# A nanobody against the strand face of Fusarium SSCRP

An aspartate sits among valines, leucines and an isoleucine on the strands of SSCRP, a Fusarium protein. This charged residue in greasy surroundings marks the site where a nanobody is modelled to dock. All structures and binding effects described here are calculated, and none is measured.

Target sequence: MKFTALITSLALASSGLAAAIEKRTYDVVLYTCPVPAGQPPTPEAEMAKAYSYACIHSFGCQHSVAPVLVDREFIGDCLNCPMNIPQATDGCILVPQ

Starting nanobody: QVQLQESGGGLVQAGGSLRLSCAASGQTFSIRIMGWFRQAPGKEREFVALIIWRGGRTYYADSVQGRFTISRDNAETTVYLQMNSLKPEDTAVYYCAASLLFAGKSSERYAYWGQGTQVTVSS

Co-folded model of the target and the binder:
Amino acid sequence: MKFTALITSLALASSGLAAAIEKRTYDVVLYTCPVPAGQPPTPEAEMAKAYSYACIHSFGCQHSVAPVLVDREFIGDCLNCPMNIPQATDGCILVPQ
Amino acid sequence: QVQLQESGGGLVQAGGSLRLSCAASGQTFSIRIMGWFRQAPGKEREFVALIIWRGGRTYYADSVQGRFTISRDNAETTVYLQMNSLKPEDTAVYYCAASLLFAGKSSERYAYWGQGTQVTVSS
Repeated sequence: MKFTALITSLALASSGLAAAIEKRTYDVVLYTCPVPAGQPPTPEAEMAKAYSYACIHSFGCQHSVAPVLVDREFIGDCLNCPMNIPQATDGCILVPQ
Repeated sequence: QVQLQESGGGLVQAGGSLRLSCAASGQTFSIRIMGWFRQAPGKEREFVALIIWRGGRTYYADSVQGRFTISRDNAETTVYLQMNSLKPEDTAVYYCAASLLFAGKSSERYAYWGQGTQVTVSS
């Protein structure tokens, strides 16, 4: 997962601009992260760390709740997310809003 | 706060069908998932089915897969459990449950519960 691929010149918003636009978020969104076919599920503790990183740094949300494994899919919550969250990234797919 | 009320339970012969309803009221806008659990006398409460409120994804216990269908009313905050091909081992009190976060199949993760409706399947 890479935020360091961003060009640092114009891509970084000034602190003033970021503060002026921050008013719409999703309180809770769900992502589902399928276990690859033929592979064992990632251990829960390891998955919780990976999901937290993805939720905050790839999806742009403020917090995460550790995902739960159901029928070979990890499903977790991300909290306080921007309205333009990714439909799919890091092996996870946004549950429709 | 969310309040849940089940209905539709009763006595039915093996092979028959029933449809349970669960009406949610209160702060229902925040509900993310609803599910059904059941508890037979002397047994632990067990997962039956869940539906993720938005998008309508569903998951079932192996023991009811293909016989039971969970669904929701798009216009109301109501969840249904259509139970077909009922067996005596389906006899239990059925509970509706809801969560503001994804709770999966674990009953202890659900914050809101109805008072239950009895289903009795006679042979």

Numbering runs sequentially along each chain rather than by an antibody scheme. The aspartate is target D77, and the nonpolar face includes target V28, L30, V68, V70 and I75, with the acids D71 and E73 alongside. Each step makes replacements in the incumbent, the best binder so far, and is compared with it.

## The CDR2 and CDR3 contacts

Step 1 makes Y59F and S107A, and predicted binding is improved. In CDR2, F59 keeps the tyrosine's contacts with target V70, D71 and I75 but gives up its hydrogen bond to E73, so the hydroxyl appears dispensable. Binder R57 also loses contact with target T32. Position 107 has no lasting contact before or after. Both replacements carry forward, with the credit unassigned.

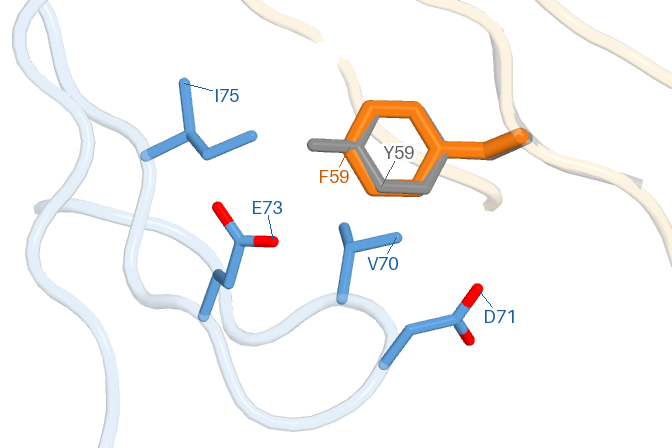
Y59F beside target V70, D71, E73 and I75, with the old side chain gray, the new one orange and target residues blue. These views use one predicted model apiece and draw its polar contacts as dashes; the text goes by what most predictions agree on, which may be fewer bonds.

Step 2, R57N with L101H, ranks far lower, and no reliable binding mode emerges. In the incumbent, R57 forms a salt bridge with target E73, while L101 in CDR3 rests against target V28 and D77. Asparagine removes the charge and histidine adds polarity, so either could be responsible.

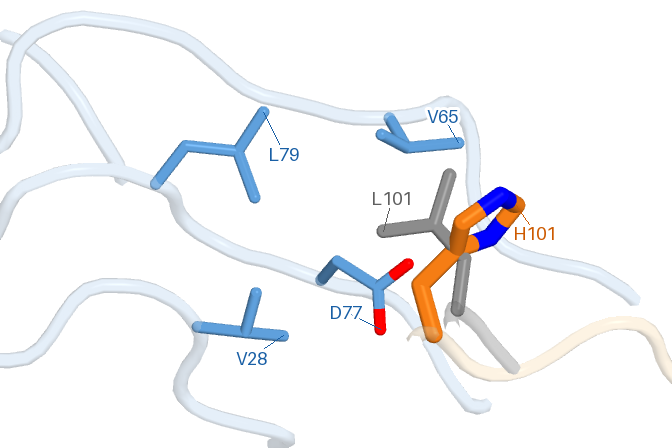
L101H near target V28, V65, D77 and L79.

Step 3 pairs R57N with F102L and is predicted to weaken binding greatly, leaving the docking uncertain. Binder F102 covers target L30, V68, V70 and I75, and its backbone hydrogen-bonds to D77. Leucine may fill too little of that surface, though the loss of R57 confounds the comparison.

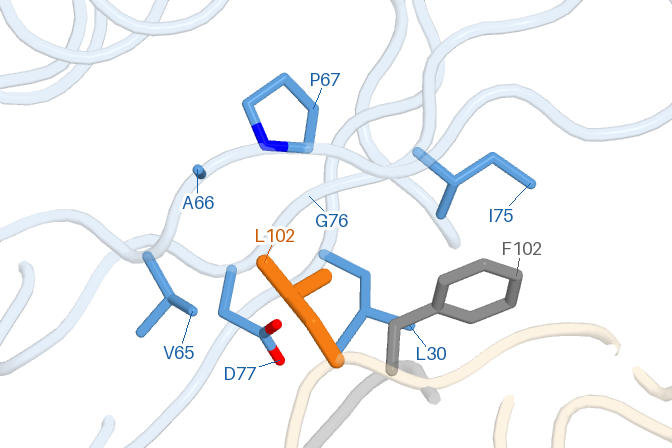
F102L, laid onto the earlier pose, near target L30, V65, I75 and D77.

In step 4, F102R and R109L are computed to be strongly unfavorable. The binder cannot be placed with confidence. Arginine at 102 would bring charge into the nonpolar patch, and leucine at 109 changes a CDR3 contact with target V68.

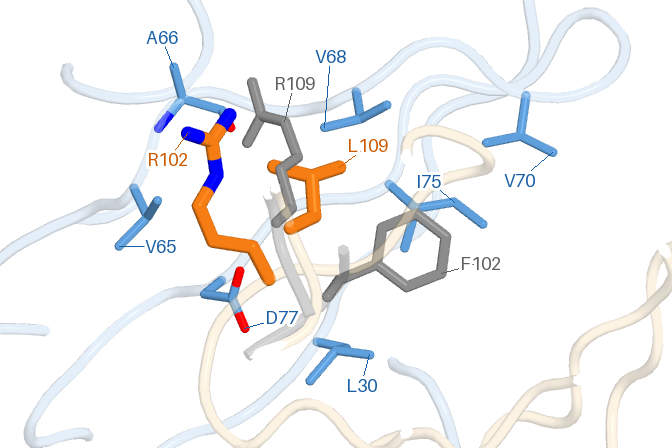
F102R and R109L, laid onto the earlier pose, near target L30, V68, V70, I75 and D77.

With F59D, L101N and K105M in step 5, predicted binding is sharply reduced and no dependable complex forms. Two hydrophobic side chains turn polar, and methionine cannot keep K105's salt bridge to target D71. Binder D59 could also repel that acid.

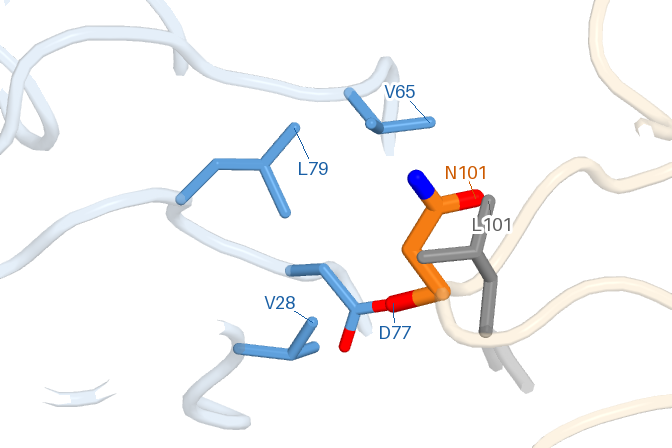
L101N near target V28, V65, D77 and L79.

Step 6 combines R32K, F102P and G104S and ranks much lower, without a trustworthy pose. In CDR1, R32 lies against target V28 and L30 and hydrogen-bonds to the V28 backbone; binder G104 only grazes target V68 and V70. Proline is a plausible culprit, since it removes both the aromatic ring and the backbone NH at 102.

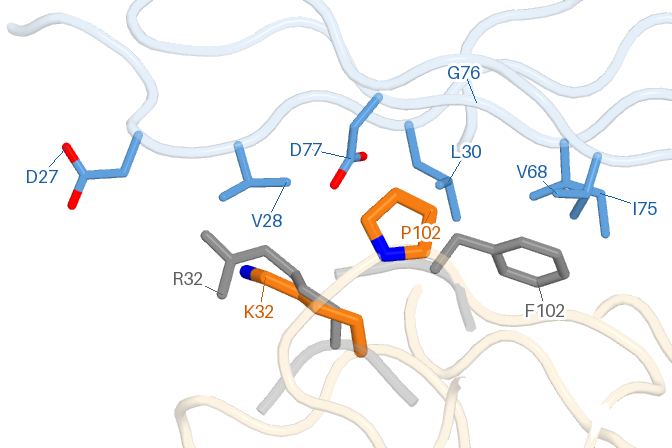
F102P and R32K near target V28, L30, V68, I75 and D77.

Step 7 brings G55F and L101D, and predicted binding is greatly reduced. The arrangement is unresolved. Binder G55 only brushes target P96, and a bulky ring may strain this CDR2 position. Aspartate at 101 would face another negative charge in target D77.

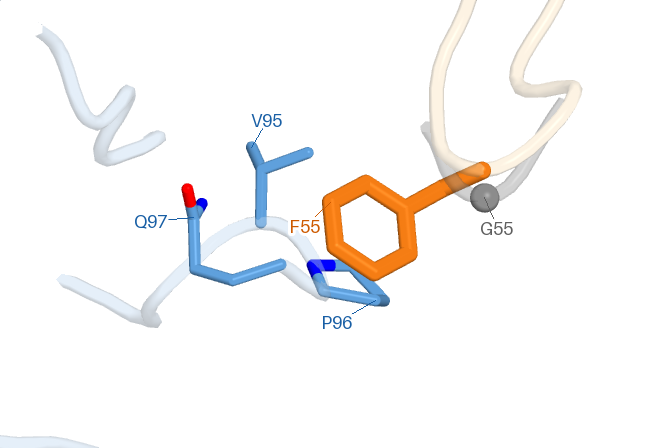
G55F, laid onto the earlier pose, near target V95, P96 and Q97.

F59N, F102Y and R109Y, in step 8, rank far below the incumbent and yield no credible docking. Asparagine removes the ring over target V70 and I75, Y102 adds a hydroxyl to a largely nonpolar contact, and Y109 replaces the arginine beside target V68. Their effects cannot be separated.

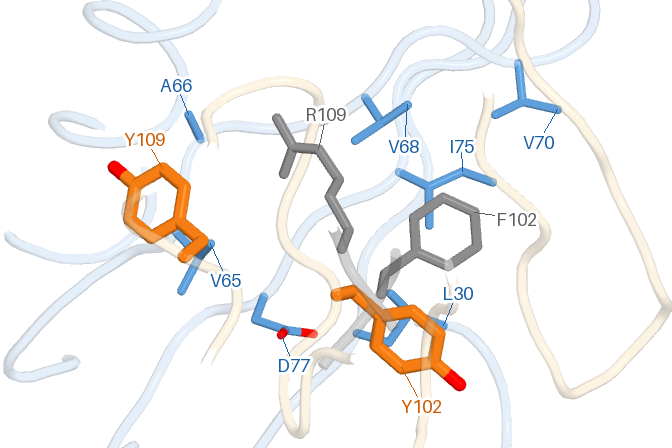
F102Y and R109Y near target L30, V68, V70, I75 and D77.

Step 9 tries R57L with R109L, a pair computed to be highly unfavorable. No pose is convincing. Leucine could in principle suit target V68, but it cannot pair with target E73, and losing both arginines may weaken attraction to this acidic site.

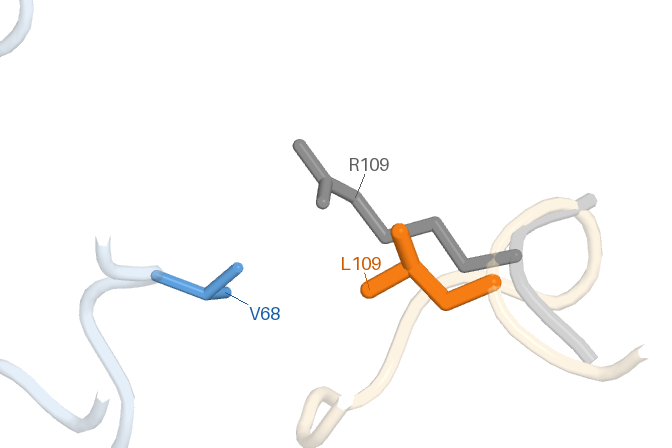
R109L, laid onto the earlier pose, beside target V68.

## The CDR1 and CDR3 loops

Step 10 introduces F29S, S99G and L100T, which together are predicted to strengthen binding. Binder positions 29 and 99 make no persistent target contact in either form, and T100 skims target V28 as leucine did. The contacts do not explain the gain, though loop shape might. All three join the incumbent.

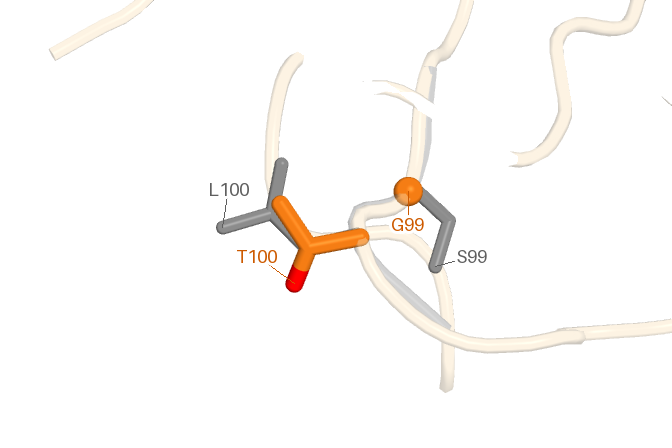
L100T and S99G, with no target residue close enough to draw.

Step 11, L101E with F102I, ranks far lower. Binder E101 has no steady contact where leucine met target V28 and D77. I102 only grazes target V68, I75 and D77, without the backbone hydrogen bond. Binder R32 lets go of target V28, while binder I52 gains target I75. Charge repulsion and a smaller, branched side chain plausibly loosen the loop together.

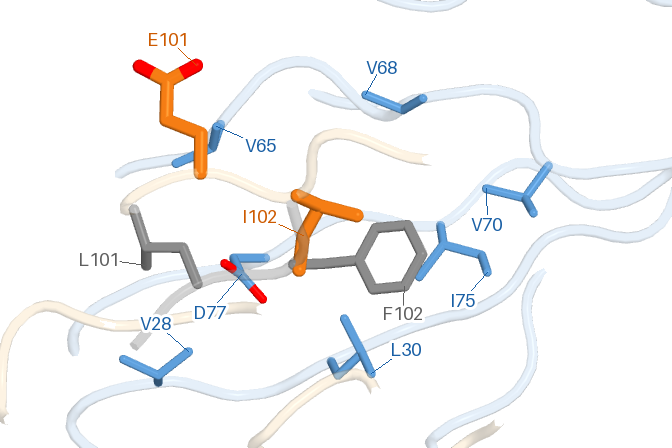
F102I and L101E near target V28, L30, V68, I75 and D77.

For F102Y and K105R in step 12, predicted binding is much reduced, and the pose shifts. Binder R105 keeps the salt bridge to target D71. Y102 leaves target L30 and V70, gains V65 and G76, and hydrogen-bonds to D77. Binder R32 and L101 both lose target V28. New salt bridges, from binder R32 to target D77 and binder R109 to target E44, apparently do not compensate, nor does binder I52 reaching target I75.

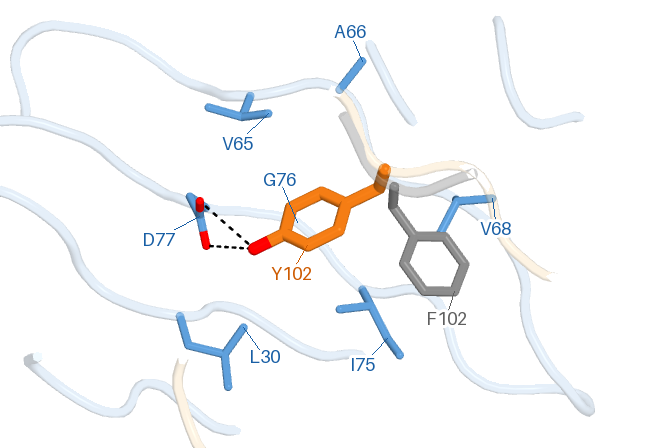
F102Y near target L30, V65, V68, I75 and D77, with the old binder laid onto the new pose.

## The rim and the nonpolar center

Step 13 makes I52L and K105H and is computed to be very unfavorable. In CDR2, L52 settles against target L30 and V95, which isoleucine only brushed. H105 touches target V70 but loses the salt bridge to D71. That loss may outweigh the added packing, although neither replacement is tested alone.

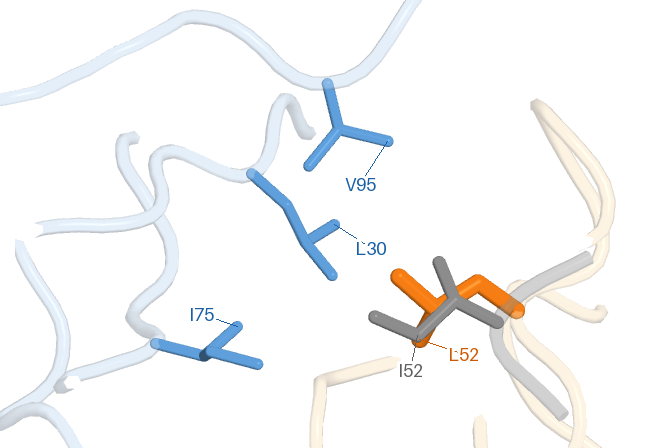
I52L near target L30, I75 and V95.

G55R and L101V follow in step 14 and rank much lower, with no reliable placement. Valine stays hydrophobic but may be too short to span target V28 and D77. Arginine fills the glycine position near target P96, possibly at a cost to loop geometry.

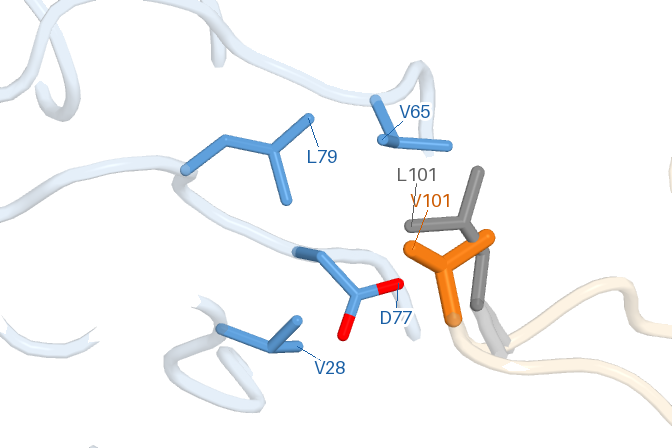
L101V near target V28, V65, D77 and L79.

Step 15 uses R57H and R109L and is predicted to weaken binding severely. The docking is again uncertain. Histidine, shorter and mostly neutral, is a poor substitute in the salt bridge to target E73, but the altered contact with target V68 may also matter.

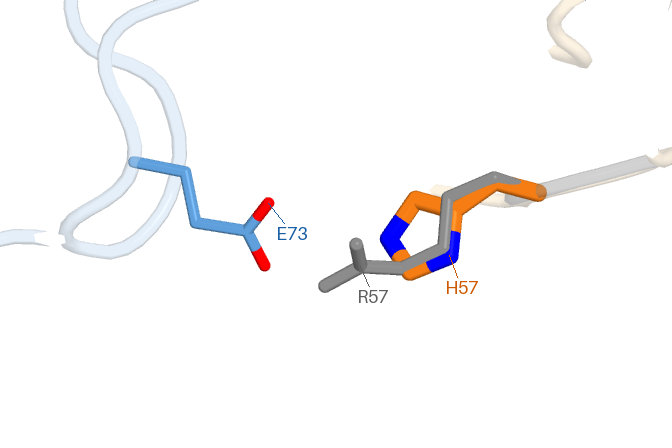
R57H, laid onto the earlier pose, beside target E73.

In step 16, R32I and A111D rank higher. Binder I32 keeps the contacts with target V28 and L30 and drops the hydrogen bond to the V28 backbone. A nonpolar side chain plausibly suits these neighbors better. Position 111 stays without a steady target contact, yet its contribution cannot be excluded. Both replacements are kept.

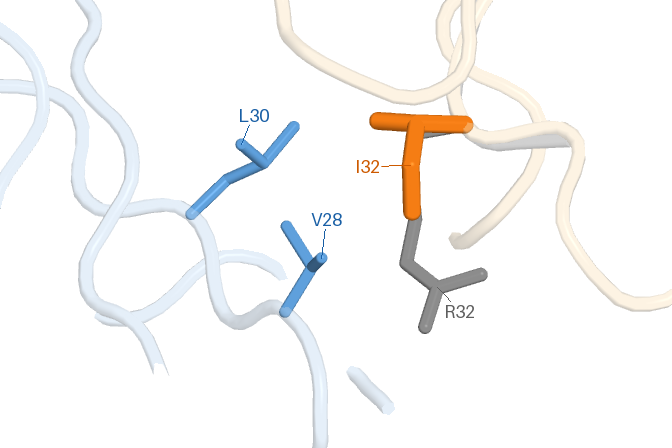
R32I against target V28 and L30.

Step 17 combines I32D, L101I and F102R, and predicted binding is greatly reduced, with no credible pose. Charges replace the hydrophobic side chains over target V28, L30, V68, V70 and I75. Isoleucine also reshapes position 101, where leucine now reaches target V65 as well as V28 and D77.

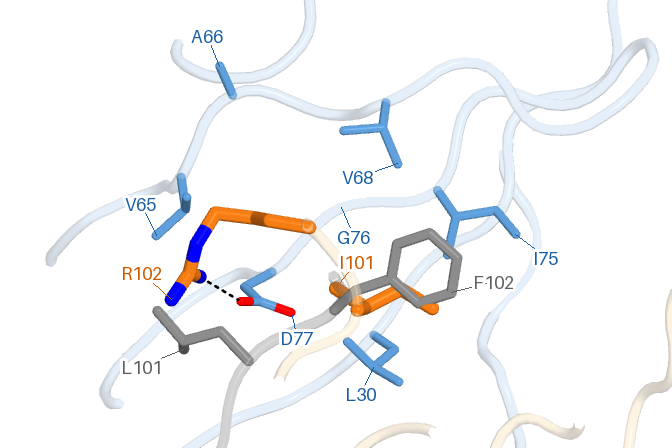
F102R and L101I near target L30, V65, V68, I75 and D77.

## What the site asks of a binder

The best design comes from step 16 and carries F29S, R32I, Y59F, S99G, L100T, S107A and A111D. It ranks far above the starting nanobody, and its interface is predicted with confidence.

Final nanobody: QVQLQESGGGLVQAGGSLRLSCAASGQTSSIIIMGWFRQAPGKEREFVALIIWRGGRTFYADSVQGRFTISRDNAETTVYLQMNSLKPEDTAVYYCAAGTLFAGKSAERYDYWGQGTQVTVSS

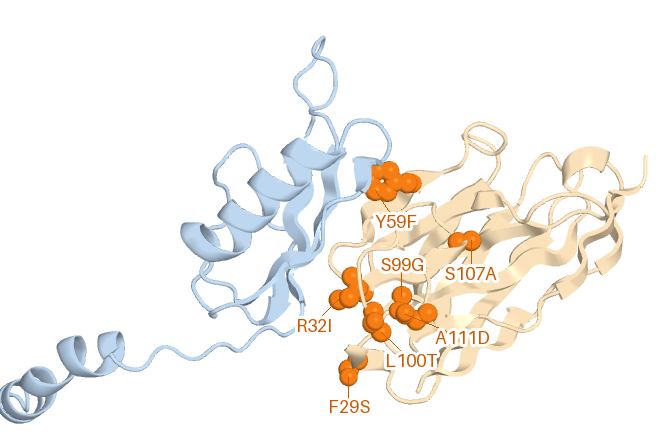
The final complex, with the target pale blue, the binder pale orange and side chains that differ from the start as orange spheres.

The predictions favor a hydrophobic center. Binder F102 covers target L30, V68, V70 and I75 while its backbone bonds to D77. Binder L101 meets target V28, V65 and D77, binder I32 lies over target V28 and L30, and binder F59 sits against target V70, D71 and I75.

At the rim, they favor long, positive side chains: binder R57 for target E73 and binder K105 for target D71. Binder R54 adds a contact with target Q97 and a hydrogen bond to the V28 backbone.

The predictions argue against acids at binder positions 32, 59 and 101, neutral residues at 57 and 105, and bulk at 55. Every variant that alters L101, F102 or R109 ranks far lower, even when the replacement is conservative. Because all replacements come in groups, these preferences are inferences from recurring patterns rather than isolated effects.